Nanobody mutations against a TOBE domain-containing protein

The target is a TOBE domain-containing protein from an unclassified Zunongwangia.

Target sequence: MNTLKGEISAIHSSGSLSMLSILVKGLQLKVIVVETPETASYLRTGKEINLLFKETEVILACGPFSAISIENRIPGTIIKILQGELLSEIKISTLQGEITAVIANTAIEELQLSKNTEVIVMVKSNEIMLSE

Starting nanobody, numbered sequentially along the chain: QVQLVESGGGLVQAGDSLRVSCAGSGFNFYYLIMGWFRQAPGKEREFVASIFMTTMIYYADSVRGRFTISRDNAESMMYLQMNSLKPEDTAVYYCAAVDPNVWSWDRPESYDYWGQGTQVTVSS

Computed backbone of the complex, before any changes:
């Protein structure tokens, strides 16, 4: 489980959903929750909050691209690859913190990922959970 | 607040080289997507090149192999080295920047911060 710490900077609600902007060391991340300020007291601007997301929900990109629907994009550098038989753990250093991705070995080979490769860490706004 | 200032434009002859620069101030320059755009009179702004971090570089097809984008994060500078210039490269060149939460690095509407531009004129 990856954990980043940030501060809620904006809340936009519609029905039972809220789209949050959360400031994490100079980068705005987007999180969707099925809660509103009326149903959850922690949903307020200025609230310090933990962002949690699974290593298996991290997508890595290298190189430019023009059409992808993932809102959260965190620049980083690979510091370690722990190779398994089918999947590998990749440790990425970012300004926002160390992030772990679990990536298929075939994708690592195709993208030529190695220590010191610059990558963009991607995670969908609906795959991030919040914790007080 | 991000602020951008271009410099280094001028009049050159076809086949010449020229380097334009973009000086930035503001937040962590390394974590911004930076781009060069150009606009000839009566035309829309067109994409030239973009860079993210140090190795994520993209060029328009019309300049690939002739132009080189680079940046110096310690000095908060971005550069565009333009070689083998052609009259059709004549334009005002703009630097631009945006937070990395954008989808398209080659579209001017994706960029939030813009310089005022520097003129490059290539005579035949």
């Amino acid at each position: 489980m990856n954990t980043l710490k940030g501060e809620i900077s904006a809340i936009h609600s519609s029905g039972s959903l809220s789209m949050l902007s959360i400031l994490v060391k100079g980068l705005q991340l987007k999180v969707i929750v099925v809660e509103t300020p009326e149903t959850a007291s922690y949903l307020r601007t200025g609230k310090e909050i933990n962002l949690l997301f699974k290593e298996t929900e991290v997508i890595l990109a290298c190189g430019p691209f023009s059409a992808i629907s993932i809102e959260n994009r965190i620049p980083g550098t690979i510091i370690k690859i722990l190779q398994g038989e089918l999947l590998s753990e990749i440790k990425i250093s970012t300004l926002q913190g160390e992030i772990t991705a679990v990536i298929a070995n075939t994708a690592i080979e195709e993208l030529q990922l190695s220590k010191n490769t610059e990558v963009i860490v991607m995670v969908k706004s609906n795959e991030i959970m919040l914790s007080e | 607040q991000v602020q951008l200032v271009e410099s280094g434009g001028g009049l050159v002859q076809a086949g010449d080289s020229l380097r334009v620069s973009c000086a930035g101030s503001g937040f962590n320059f390394y974590y911004l997507i930076m781009g060069w755009f150009r606009q000839a009179p009566g035309k829309e702004r067109e994409f030239v090149a973009s860079i993210f971090m140090t190795t994520m570089i993209y060029y328009a097809d019309s300049v690939r192999g002739r132009f080189t984008i680079s940046r110096d994060n310690a000095e908060s500078m971005m550069y565009l080295q333009m070689n083998s210039l052609k009259p059709e490269d004549t334009a005002v060149y703009y630097c631009a920047a945006v937070d990395p939460n954008v989808w398209s690095w080659d579209r001017p509407e994706s960029y939030d911060y813009w310089g005022q531009g520097t003129q490059v004129t290539v005579s035949s």

All structures and binding outcomes here are computed predictions, not measurements.

Trial 1 makes Y58->Q in CDR2 and P100->F in CDR3, and the nanobody is predicted to bind much more tightly. P100 rested on target L27, whereas F100 lies against R73 and P75, and Q58 trades the tyrosine's contact with target P64 for F65. A phenyl ring suits the proline ring and the arginine's aliphatic stem, which may outweigh the hydrogen bonds that binder V102 and S104 lose, though neither mutation is tested alone. Both are carried forward.

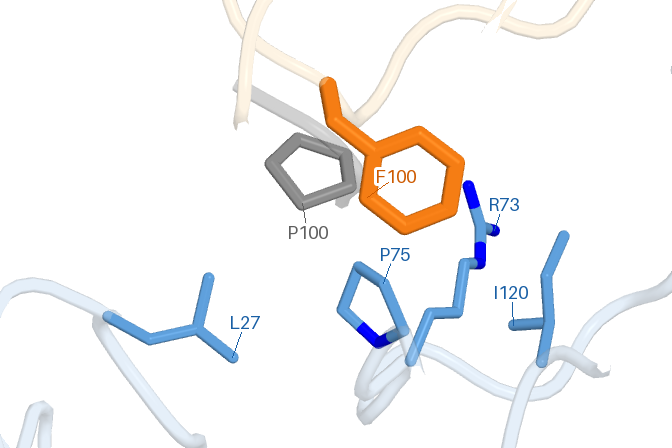
P100->F beside target L27, R73, P75 and I120, with the old side chain gray, the new one orange and target residues blue. Each close-up shows one of several predicted models, with close polar atoms joined by dashes; the text goes by what most predictions agree on, which may be fewer bonds.

Trial 2 combines Y31->I in CDR1 with T55->M, M56->A and Q58->Y, and is classed as strongly affinity-reducing in the prediction. The variant cannot be placed reliably, so only the old contacts guide us. Y31 touched target P75 and L95 and hydrogen-bonded to Q96, T55 hydrogen-bonded to E118, and M56 covered P64 and the strand from E118 to I120. Removing both hydroxyls and most of the methionine plausibly costs too much.

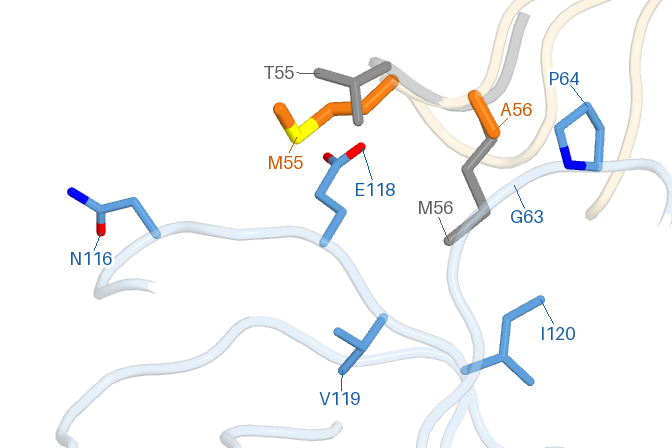
M56->A and T55->M, laid onto the earlier design's pose, near target P64, E118, V119 and I120.

What Y31->K, S50->R and I57->L do to predicted binding in trial 3 is reduce it sharply. No trustworthy binding mode emerges. S50 and I57 only grazed the target's loop around F65, so I suspect the new positive charges: lysine replaces a ring against nonpolar P75 and L95, and arginine needs far more room than serine.

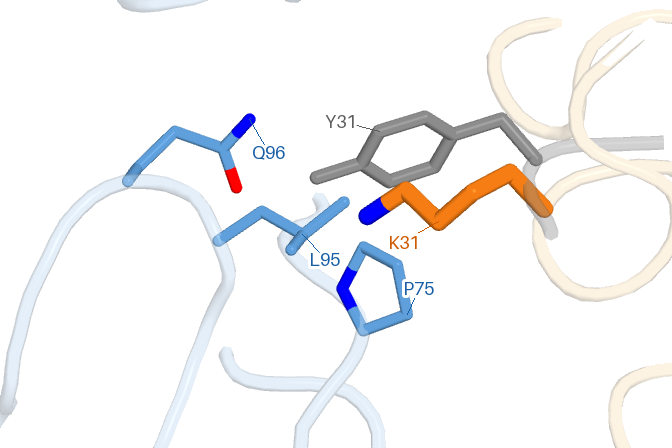
Y31->K with target P75, L95 and Q96.

In trial 4, Y31->F, S50->G and I57->R are expected to leave the nanobody binding less tightly. F31 still meets target L95 but loses P75 and, lacking a hydroxyl, the bond to Q96. G50 makes no lasting contact, R57 just brushes P64, and binder W103 and W105 let go of S66 and P64 respectively. Position 31 seems to use both ring and hydroxyl, although its companions may share the blame.

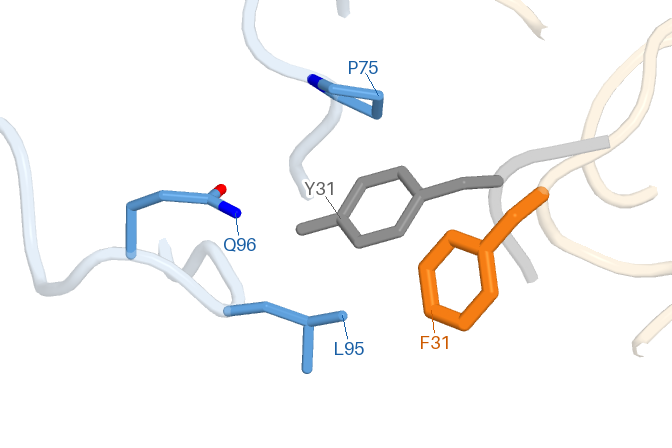
Y31->F with target P75, L95 and Q96.

Trial 5 introduces M53->K, F100->D and W105->V, and the computed verdict is a large loss of affinity. The model finds no convincing arrangement for the complex. M53 and F100 both lay against target P75, and W105 against P64 and F65. Burying charges on that proline is likely to be costly, even with E118 near the lysine, and valine has little of tryptophan's reach.

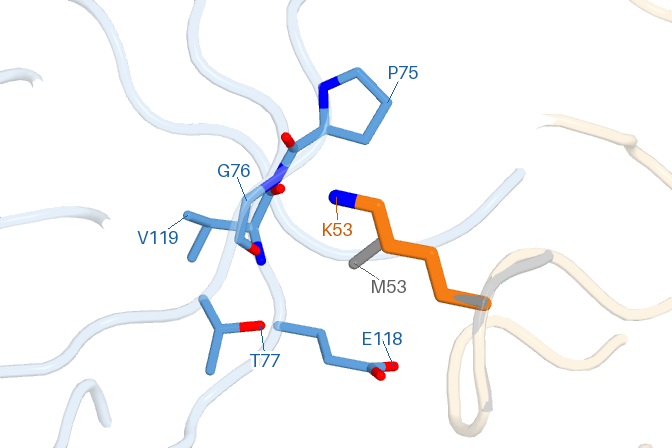
M53->K, laid onto the earlier design's pose, near target P75, G76 and E118.

The effect of trial 6, with Y30->H, F100->W, W103->Y and W105->M, is to lower predicted binding. W100 keeps target R73 and P75 and adds L27, but the rest of the interface thins. H30 leaves P75 and L95, M105 leaves P64 and F65, and Y103 retains only R73 where the tryptophan also reached S66, I68 and M122. These losses apparently outweigh anything the larger ring offers.

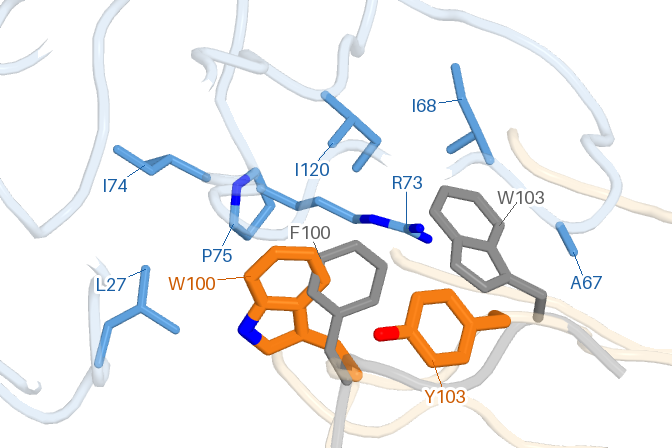
F100->W and W103->Y among target L27, I68, R73, P75 and I120.

Trial 7 pairs F52->T with M56->F, which leaves the modelled binding far weaker. The variant has no dependable docked position. F52 lay against target P75, and a small polar threonine would cover it poorly. Phenylalanine is also stiffer than the methionine it replaces along E118 to I120, and this trial cannot separate the two effects.

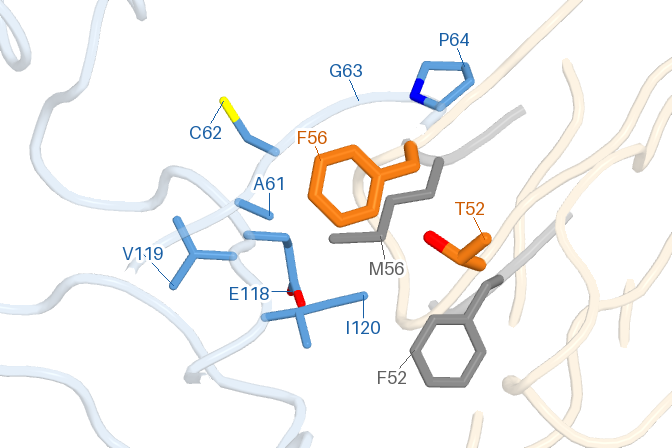
M56->F and F52->T near target P64, E118, V119 and I120.

Trial 8, M56->L with F100->Y, is predicted to be affinity-reducing. Y100 keeps the phenylalanine's contacts, reaches target L27 and hydrogen-bonds to the backbone of R73. L56, however, touches only C62 and I120, giving up P64, E118 and V119. The shorter, branched leucine may cover this strand less well, and the new hydrogen bond does not rescue the pair.

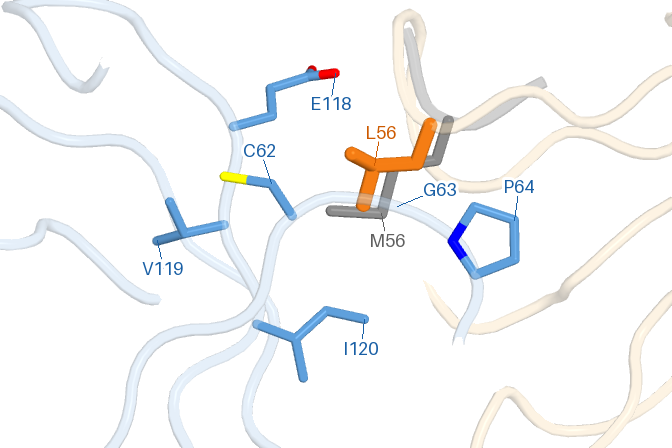
M56->L with target C62, P64, E118, V119 and I120.

What M53->P, T54->Y and M56->L do in trial 9 is cut predicted binding severely. Where this variant would sit is unresolved. T54 held target E118 through both backbone and side chain, while M53 touched P75, G76 and E118. Proline constrains the backbone and tyrosine is much bulkier than threonine, so together they could distort the CDR2 turn that grips the glutamate.

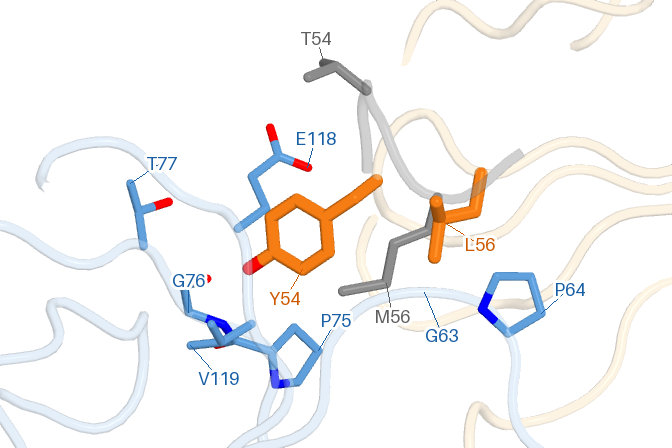
M56->L and T54->Y near target P64, P75, E118 and V119.

With T54->V and F100->I in trial 10, the nanobody is predicted to bind less tightly. Valine has nearly threonine's shape but no hydroxyl, so it keeps the backbone bond to target E118 and loses the side-chain one. I100 holds R73 and picks up I120, but comes off P75. Either loss could account for the decline.

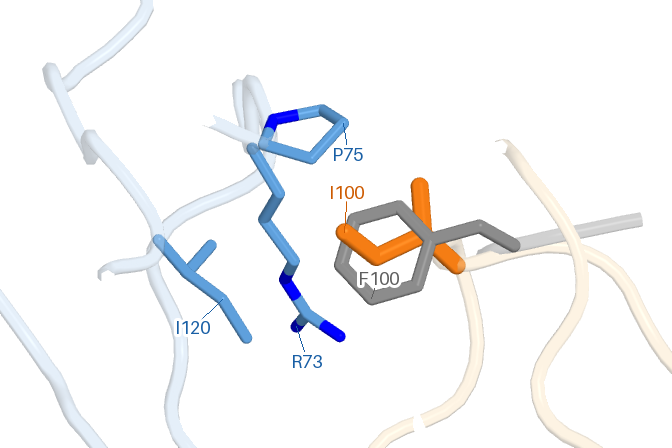
F100->I with target R73, P75 and I120.

Trial 11 brings L32->M, M53->L, W103->P and S104->G, and the prediction classes it as affinity-enhancing. L53 keeps target P75 and E118 but drops G76. P103 touches only A67, where tryptophan spanned S66, I68, R73 and M122, and binder Y31 loses L95. Positions 32 and 104 make no sustained contact before or after. The contacts do not explain the gain, though proline and glycine might favor a better CDR3 conformation. All four mutations join the best design so far.

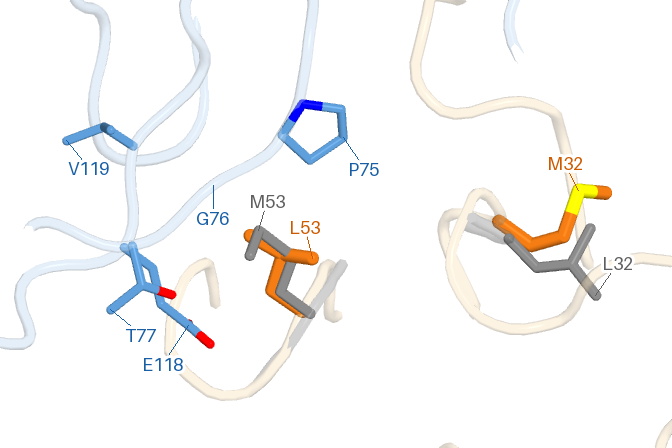
M53->L and L32->M, with target P75, G76 and E118.

What L53->M, M56->F, Q58->K and P103->W do to predicted binding in trial 12 is essentially nothing. M53 regains target G76, F56 keeps the methionine's contacts and adds C62, K58 leaves P64, and W103 touches only A67, as proline did. Phenylalanine can thus fit at 56 in this setting, which shifts suspicion for trial 7 toward F52->T. The best design so far is unchanged.

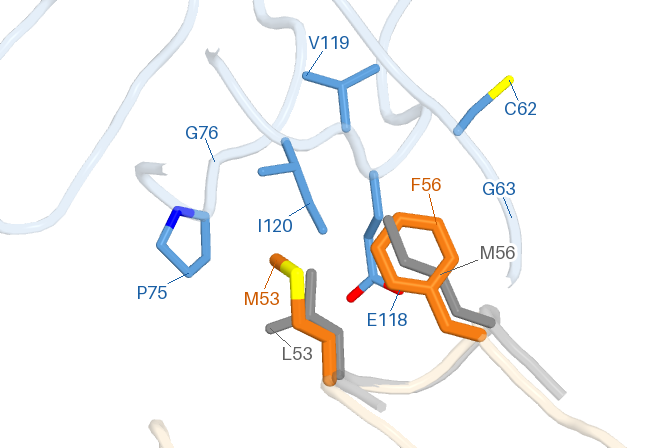
M56->F and L53->M near target C62, G63, P75, G76 and E118 to I120.

In trial 13, L53->M, I57->A, Q58->E and N101->Q are expected to leave the nanobody binding about as tightly. M53 again adds target G76, while A57 skims P64 and E58 rests on it, like their predecessors. Q101 keeps the hydrogen bond to R73, which comes from the binder's backbone and so need not depend on the side chain. None of these is carried forward.

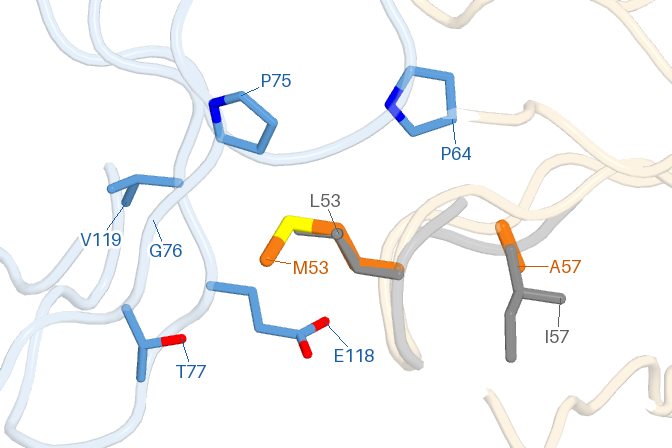
L53->M and I57->A near target P64, P75, G76 and E118.

Trial 14 makes Y30->F, F52->T and P103->T, and is computed to be strongly affinity-reducing. No credible complex is found. Y30 lay against target P75 and L95, F52 against P75 and I120, and P103 against A67. Position 30 keeps its ring and 103 has already accepted very different residues, so F52->T, shared with trial 7, is the likeliest cause, though it is never isolated.

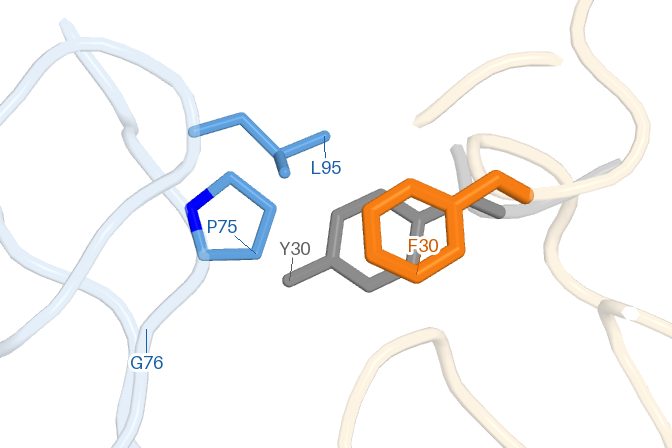
Y30->F, laid onto the earlier design's pose, with target P75, G76 and L95.

The predicted effect of I33->V, I57->L and P108->L in trial 15 is to improve binding. Positions 33 and 108 have no persistent contact with the target, and L57 only brushes P64, as isoleucine did. Binder W105 gains target F65, so the benefit may be indirect, through how the loops settle. I57->L also appeared in trial 3, which suggests that the charges were the trouble there. All three mutations are kept.

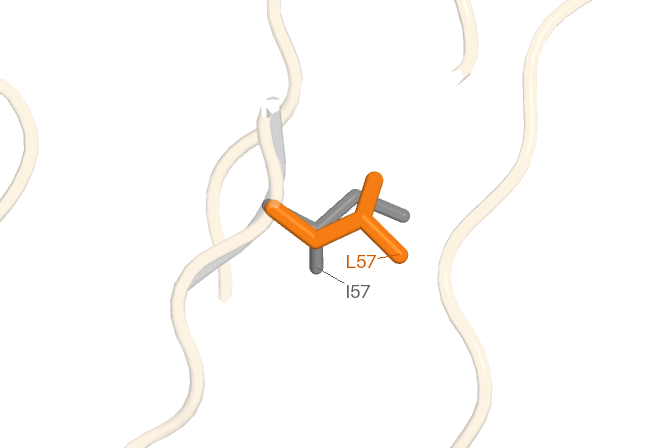
I57->L, with no target residue close enough to be drawn.

This is the best design overall, with a confidently modelled interface and much stronger predicted binding than the start: QVQLVESGGGLVQAGDSLRVSCAGSGFNFYYMVMGWFRQAPGKEREFVASIFLTTMLQYADSVRGRFTISRDNAESMMYLQMNSLKPEDTAVYYCAAVDFNVPGWDRLESYDYWGQGTQVTVSS

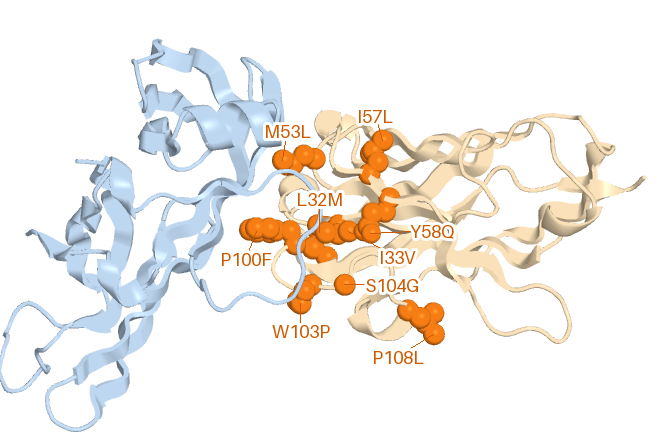
The whole final complex, target pale blue and binder pale orange, with side chains that differ from the start as orange spheres.

The predictions favor a nonpolar cover over target P75 and its neighbors L27, L95 and I120, supplied by binder Y30, Y31, F52, L53 and F100. Aromatic rings suit this patch, with Y31 also offering a hydroxyl to Q96, and position 53 takes leucine or methionine. Target E118 calls for the small hydroxyl-bearing T54 and T55, which bond to it through backbone and side chain. Beside them, position 56 needs a long or broad hydrophobic residue, methionine or possibly phenylalanine, over V119 and I120. W105 covers target P64 and F65, and the backbone at 101 holds R73. Positions 57, 58 and 103 appear more permissive.

The predictions argue against charges at binder positions 31, 53 and 100, against shrinking F52, M56 or W105, and against giving up the hydroxyls that meet E118 and Q96. Because every trial combines mutations, these preferences remain inferences from patterns across the variants.